# Designing a minibinder for a Rap1a immunity protein domain

The surface this binder covers is a patch of strands and loops, with hydrophobic side chains flanked by acidic ones. It belongs to a Rap1a immunity protein domain-containing protein from Paracoccaceae. All structures and binding effects described here are computed, not measured.

Target sequence: MFRPVTLSLCLALAAGPGHALRCASLDAAAMYRHAAGSEHRHVIVHGAFLRDGPDRPLPVETEEGAPASYLYDALFFGDIASRVGFHTPAELEVTVLVACVSAWCGTPPEDGEDVLAFLRMDDNRDYYLEVEPCPTTLLVAPAQDDLDRITACMAGRDCGMDD

Starting binder, a helical protein of 83 residues: SAFELLALLMGPGLSFDERQTAVEELKAKVDAARAAAGGDEDDPEVKRARYHLQMGKALFERWVAANAPEKKDEHDAIIERLQ

The two are predicted to dock like this:
């Protein structure tokens, strides 16, 4: 005699008004380790971006009333990191991808703003700056110690597990 | 070169007057590229020179806001003349 077993899973999603997005504070070394653990290749840069076009919507589902994730074309001017520092001048075309999760969007760099950035590079050597609500790829106004830490990480030296 | 001018503008070492000179040199490079292209604004060298000038202007504006806000009117007059 067959008896169907019905498993009812009641998940109560508590979404109260006034919940703020909480982000872990990543230092430069933590950003490096996050990128290094990714399945994607990254190029690390120090310099500034210039917007080169309008926002365009990303083709992803968006909740009604929530802001949409978007992208725009940009140019990067500055230096690429190596194991000996930020000494490789570069001018790069970059697609900036701005993710929105619920009401929270990433904050892309302003034109001319001094940044340390982690660019995803695909197999065609196209560059993407992935900007999420919790910043993992962009550090505004990096200190020299931040740049020196990236150089150390790339050289296989102390990549920060600082207290 | 234009890239060298941008690198100097990104750093802390230039005075207001030196930054003005760097941006004016970027404008001169746009004018030279336009002349060489017979006024074709879609020419790749004209477009690249314009991007360099746009970046130079952004860097100068940010530096003035952070380091010499009392010179904002002078900066704005310079930018207007570069139109």
């Amino acid at each position: 005699m067959f008896r169907p077993v019905t498993l009812s899973l009641c998940l109560a999603l508590a979404a109260g008004p006034g919940h703020a997005l909480r982000c872990a504070s990543l230092d430069a070394a933590a950003m490096y380790r996050h990128a290094a653990g990714s399945e994607h290749r990254h190029v690390i840069v120090h310099g500034a971006f210039l917007r080169d076009g309008p926002d365009r919507p990303l083709p992803v589902e968006t909740e009604e009333g929530a802001p949409a994730s978007y992208l725009y074309d940009a140019l990067f001017f500055g230096d690429i990191a190596s194991r000996v520092g930020f000494h490789t001048p570069a001018e790069l075309e970059v697609t900036v991808l701005v993710a929105c999760v619920s009401a929270w969007c990433g904050t892309p760099p302003e034109d001319g703003e001094d940044v340390l950035a982690f660019l995803r590079m695909d197999d065609n050597r196209d560059y993407y700056l992935e900007v999420e609500p919790c910043p993992t790829t962009l550090l505004v106004a990096p200190a020299q110690d931040d740049l020196d830490r990236i150089t150390a990480c790339m050289a296989g030296r102390d990549c920060g597990m600082d207290d | 070169s234009a890239f060298e001018l941008l690198a100097l503008l990104m750093g802390p070492g230039l005075s207001f007057d030196e930054r003005q000179t760097a941006v004016e040199e970027l404008k001169a490079k746009v004018d030279a590229a336009r002349a060489a292209a017979g006024g074709d604004e879609d020419d790749p060298e004209v477009k690249r020179a314009r991007y360099h000038l746009q970046m130079g202007k952004a860097l100068f504006e940010r530096w003035v806001a952070a380091n010499a806000p009392e010179k904002k009117d002078e900066h704005d007059a310079i930018i207007e003349r570069l139109q």

Each mutant is built from and compared with the template, the best design so far. All changes are in the binder, and target residues are identified as such.

## 1. Q54→R, M55→V and L59→E

What happens when helix 3 takes these three changes?

Result: Predicted affinity decreases sharply, and no reliable pose emerges. In the template, Q54 lies against target L50, M55 against target A48, F49, L50 and F77, and L59 against target G112. Shortening the methionine or adding charges may spoil this largely nonpolar fit, but the effects cannot be separated.

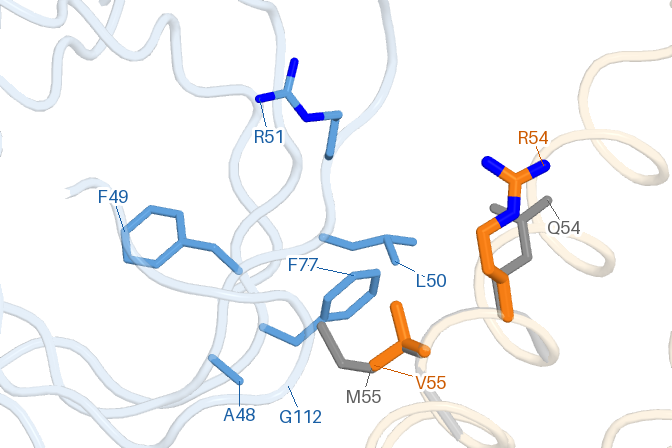
M55→V and Q54→R, overlaid on the template pose near target A48, F49, L50 and F77, with old side chains gray, new ones orange and target residues blue. Here and below, any dashes link polar atoms that lie close in one sampled model; the discussion ignores those that don't recur across predictions.

## 2. R62→N

How does a neutral amide fare here in helix 3?

Result: Computed binding goes far down. R62 forms salt bridges with target E110 and E113. Asparagine keeps a contact with target G112 and hydrogen-bonds to the backbone of target D111, which apparently cannot replace charge pairing with this acidic loop.

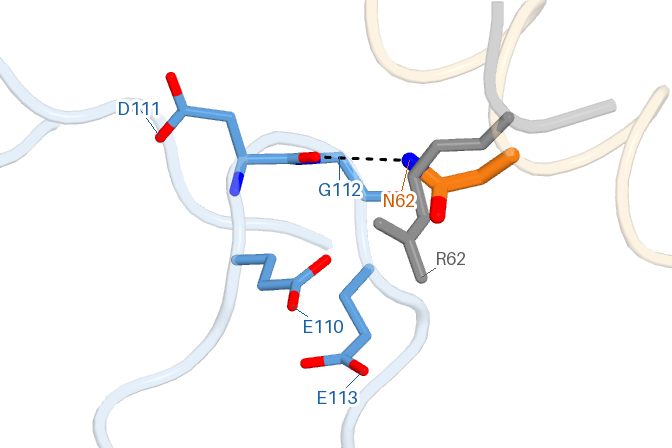
R62→N beside target E110, D111, G112 and E113.

## 3. L59→Y

What does an aromatic ring do at position 59?

Result: The calculation strongly disfavors it and cannot place the binder with confidence. L59 rests on target G112. Glycine lets a neighbor approach the backbone closely, so a bulky, rigid tyrosine may lack room.

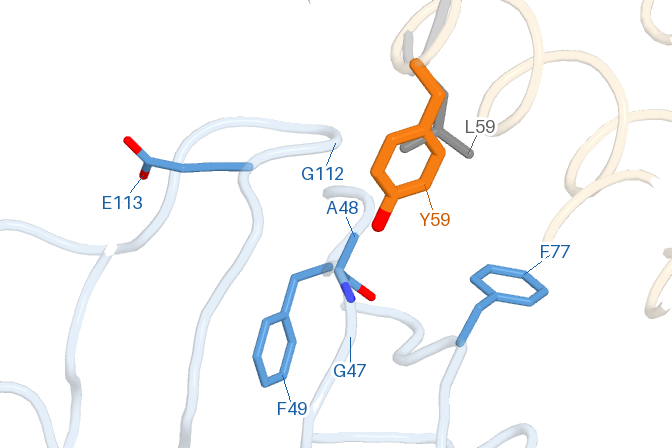
L59→Y, overlaid on the template pose near target F77, G112 and E113.

## 4. F3→R, T21→V and M55→F

What follows from one change in each of helices 1, 2 and 3?

Result: The mutant is far inferior by the score. F3 packs against target F77, G78, P89, A90 and E91. Arginine retains F77 and P89 and hydrogen-bonds to the G78 backbone, but loses the rest. F55 adds target L75 and F76 to the methionine's contacts, while position 21 stays clear of the target. Losing the F3 ring is a plausible cause, though untested alone here.

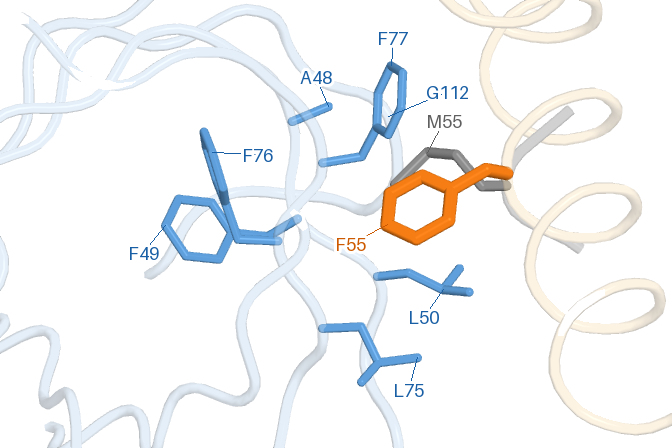
M55→F among target A48, F49, L50, L75, F76 and F77.

## 5. F3→M, Q54→N and L59→I

How do substitutions that preserve polarity perform?

Result: They are predicted to be highly deleterious, and the binder docks differently. Position 3 moves from the target F77–P89 patch to target G112, position 54 from target L50 to F77, and position 59 from target G112 to L50. Shape seems to matter as well as polarity, though no single change can be blamed.

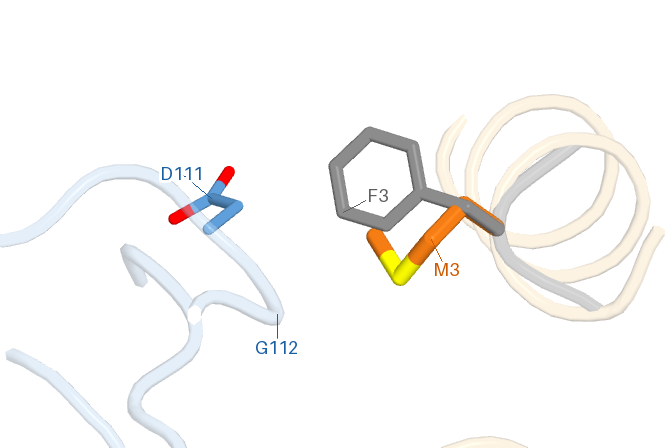
F3→M near target D111 and G112, with the template overlaid on the mutant's pose.

## 6. R48→F

What is the effect of phenylalanine at this helix 3 position?

Result: Computed binding drops steeply, leaving no dependable pose. R48 forms a salt bridge with target E91, which an uncharged ring cannot reproduce.

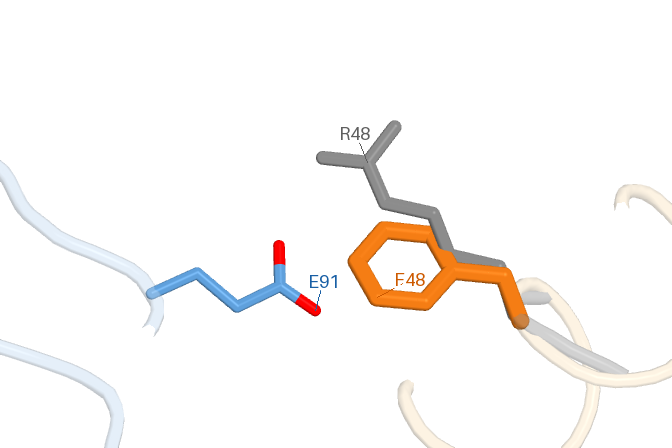
R48→F, overlaid on the template pose beside target E91.

## 7. R48→K

And how does lysine compare with arginine there?

Result: Predicted affinity again decreases greatly, with the docking uncertain. Lysine keeps the positive charge, so charge alone seems insufficient. Pairing with target E91 may require arginine's longer reach and flat, hydrogen-bonding guanidinium group.

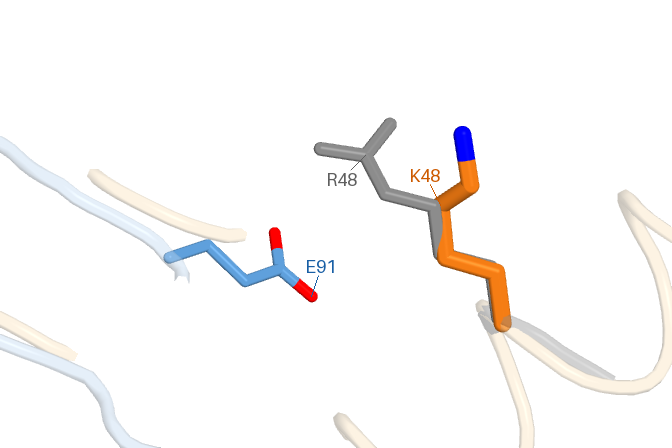
R48→K, overlaid on the template pose next to target E91.

## 8. M10→P, Y51→R and M55→F

How does this combination across helices 1 and 3 fare?

Result: It is heavily disfavored by the calculation. Position 10 loses its contact with target F77, and proline may distort helix 1. R51 trades tyrosine's hydrogen bond to target D52 for a salt bridge, keeping target L75 but losing L50. F55 again reaches target L75 and F76, while binder A58 loses target D111. This mutant alone cannot apportion the loss.

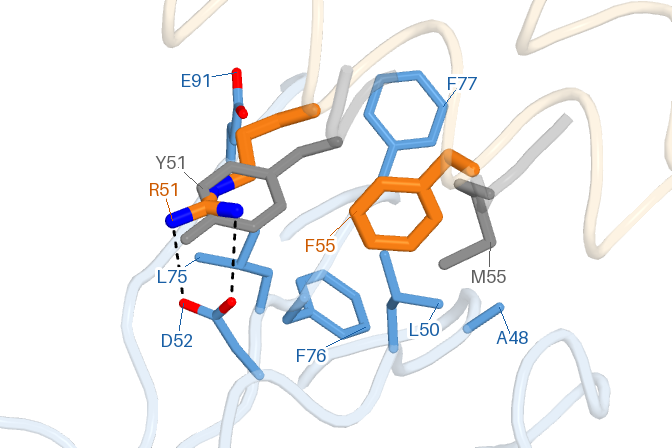
M55→F and Y51→R near target L50, D52, L75, F76 and F77.

## 9. Q54→D

What does aspartate do in place of this helix 3 glutamine?

Result: The change is predicted to be severely deleterious, and no trustworthy pose is found. Q54 packs against target L50. Aspartate is shorter and less suited to helices, and its charge probably sits poorly beside a leucine on an already acidic surface.

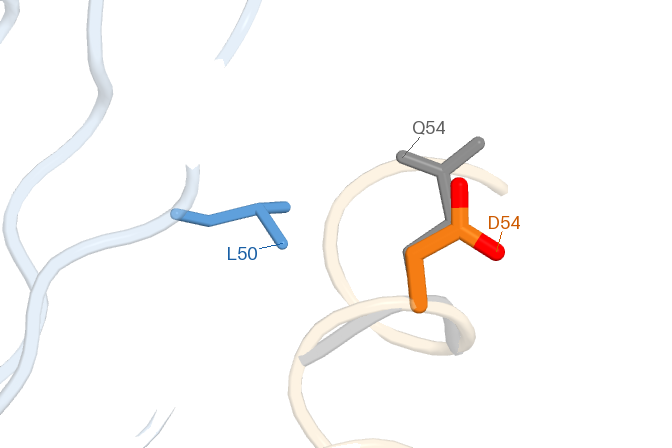
Q54→D, overlaid on the template pose beside target L50.

## 10. F3→E

How does an acid near the start of helix 1 perform?

Result: Computed binding goes down sharply, and the pose shifts. E3 makes no lasting target contact, whereas F3 covers the patch around target F77 and P89. This single change suggests that the ring helps anchor the binder, and nearby target E91 may also repel glutamate.

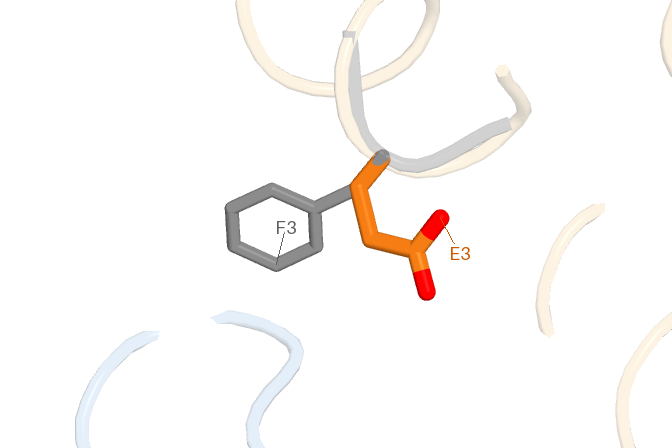
F3→E, with the template overlaid on the mutant's pose and no target residue near enough to draw.

## 11. R62→L

What happens with a hydrophobic side chain at position 62?

Result: The mutant is greatly inferior by the score and has no convincing pose. Leucine, like asparagine, cannot form salt bridges with target E110 or E113, strengthening the inference that this loop needs a positive partner.

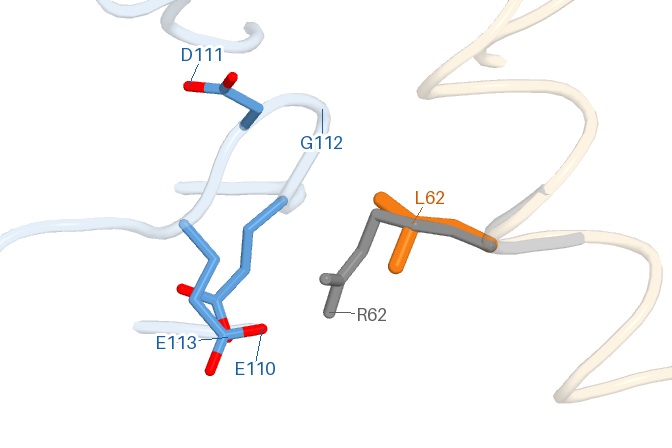
R62→L, overlaid on the template pose along target E110 to E113.

## 12. F3→L, R48→L and L59→F

How does this set of nonpolar substitutions fare?

Result: Predicted affinity decreases steeply, and the binder's placement is unresolved. The changes remove the ring beside target P89 and the charge facing target E91, and add bulk at target G112. Each position has already proved sensitive, so any could contribute.

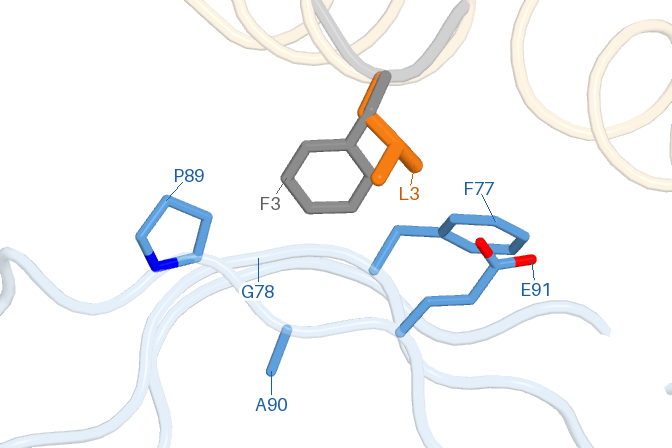
F3→L, overlaid on the template pose near target F77, G78, P89, A90 and E91.

## 13. Y51→R

What does this change do on its own?

Result: It is predicted to be roughly neutral, so the template stays. Arginine keeps target L75 and forms a salt bridge with target D52, perhaps offsetting the lost tyrosine hydrogen bond and target L50 contact. The loss in mutant 8 therefore more likely involves M10→P, M55→F or both.

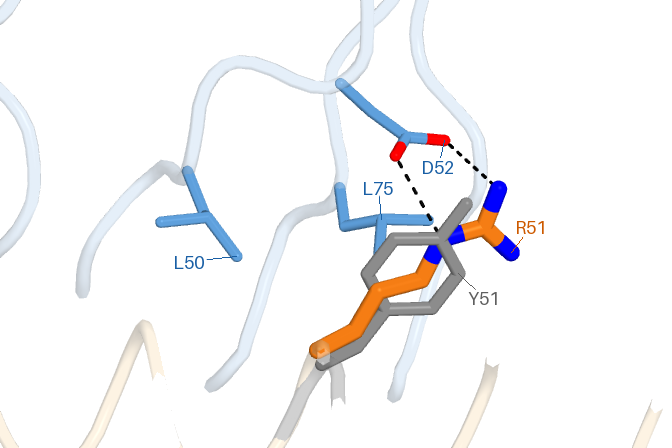
Y51→R beside target L50, D52 and L75.

## 14. F3→W, M10→I and R48→N

What follows from a larger ring, a branched side chain and an amide?

Result: The calculation disfavors them by a wide margin and settles on no clear pose. F3 and M10 both touch target F77 in the template, and their replacements may fit it poorly. Losing the R48 salt bridge to target E91 could suffice, however, so tryptophan and isoleucine cannot be judged individually.

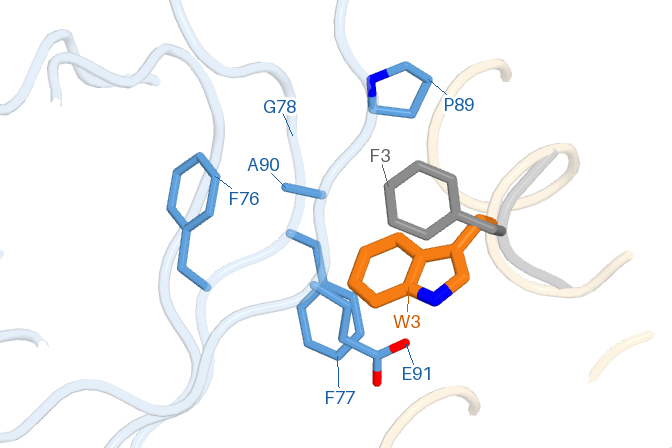
F3→W, overlaid on the template pose near target F77, G78, P89 and E91.

## 15. H52→Y, M55→S and A58→G

How does the binder respond to these helix 3 changes?

Result: Computed binding falls a long way, without a credible pose. Binder H52 packs on target F77 and hydrogen-bonds to target E91, a geometry tyrosine may not match. Serine removes most of M55's hydrophobic surface, and glycine removes the methyl group facing target D111 and may loosen the helix. Their separate contributions are unknown.

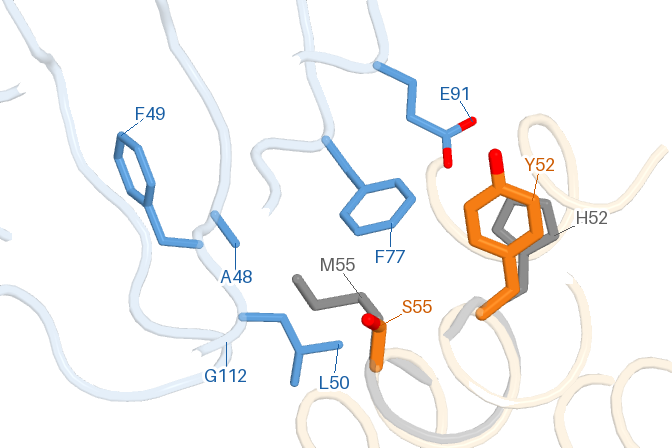
M55→S and H52→Y, overlaid on the template pose near target F49, L50, F77 and E91.

## 16. Q20→E, E25→K and A58→V

What comes of two changes in helix 2 and one in helix 3?

Result: Predicted affinity increases, and this mutant becomes the template. Positions 20 and 25 have no persistent target contact before or after. V58 packs on target D111 as alanine does, while binder R62 loses its salt bridge to target E113. These contacts do not explain the gain. Valine may fill space better, or the new charges may stabilize the binder, but neither is isolated.

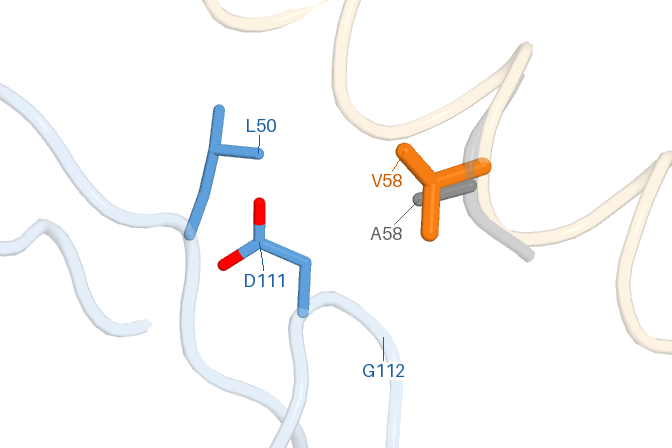
A58→V near target L50, D111 and G112.

## 17. Y51→K

How does lysine perform at position 51?

Result: The change is predicted to be beneficial and is carried forward. Lysine still packs against target D52 and L75, replacing tyrosine's hydrogen bond to D52 with a salt bridge. Binder F3 and H52 stop packing on target E91. Charge pairing may help, but arginine makes the same bridge without a predicted gain. Lysine's slimmer shape or the different template could account for that.

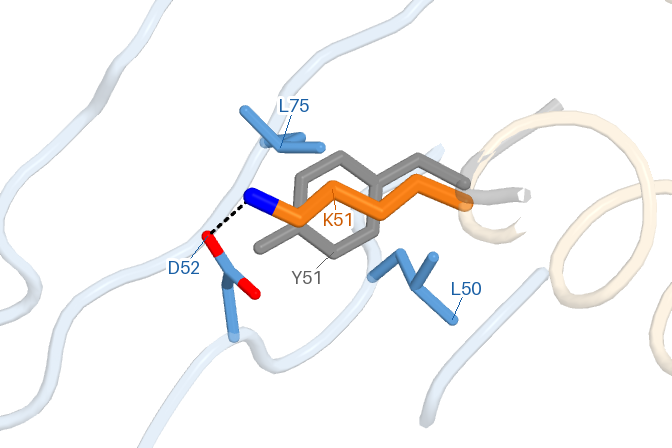
Y51→K beside target L50, D52 and L75.

## What this target wants from a binder

The best design overall carries Q20→E, E25→K, Y51→K and A58→V. It is superior to the start by the score, with a confidently modelled interface.

Final sequence: SAFELLALLMGPGLSFDERETAVEKLKAKVDAARAAAGGDEDDPEVKRARKHLQMGKVLFERWVAANAPEKKDEHDAIIERLQ

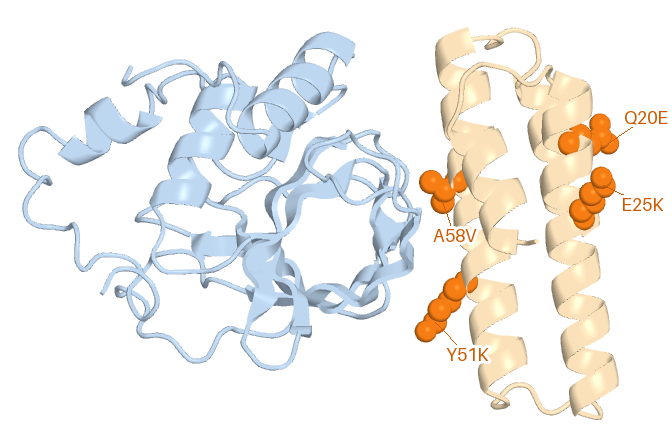
The final complex, with the target pale blue, the binder pale orange and side chains that differ from the start as orange spheres.

The predictions favor a hydrophobic center built around target F77. Binder F3, L6, M10, H52 and M55 all meet it, with the F3 ring extending to target P89 and M55 reaching target A48, F49 and L50. Of these positions, only 3 is changed alone, so the case for the others rests on contacts and combined changes. Alongside them, the favored design has neutral Q54 against target L50, and modestly sized V58 and L59 against target D111 and G112.

Around that center, the calculations favor positive side chains facing the target's acids: arginine at 48 for target E91, lysine at 51 for target D52, and arginine at 62 for target E110. Binder H52 adds a hydrogen bond to target E91.

The predictions argue against acids at binder positions 3 and 54, tyrosine at 59, uncharged residues at 62, and replacing R48, even with lysine.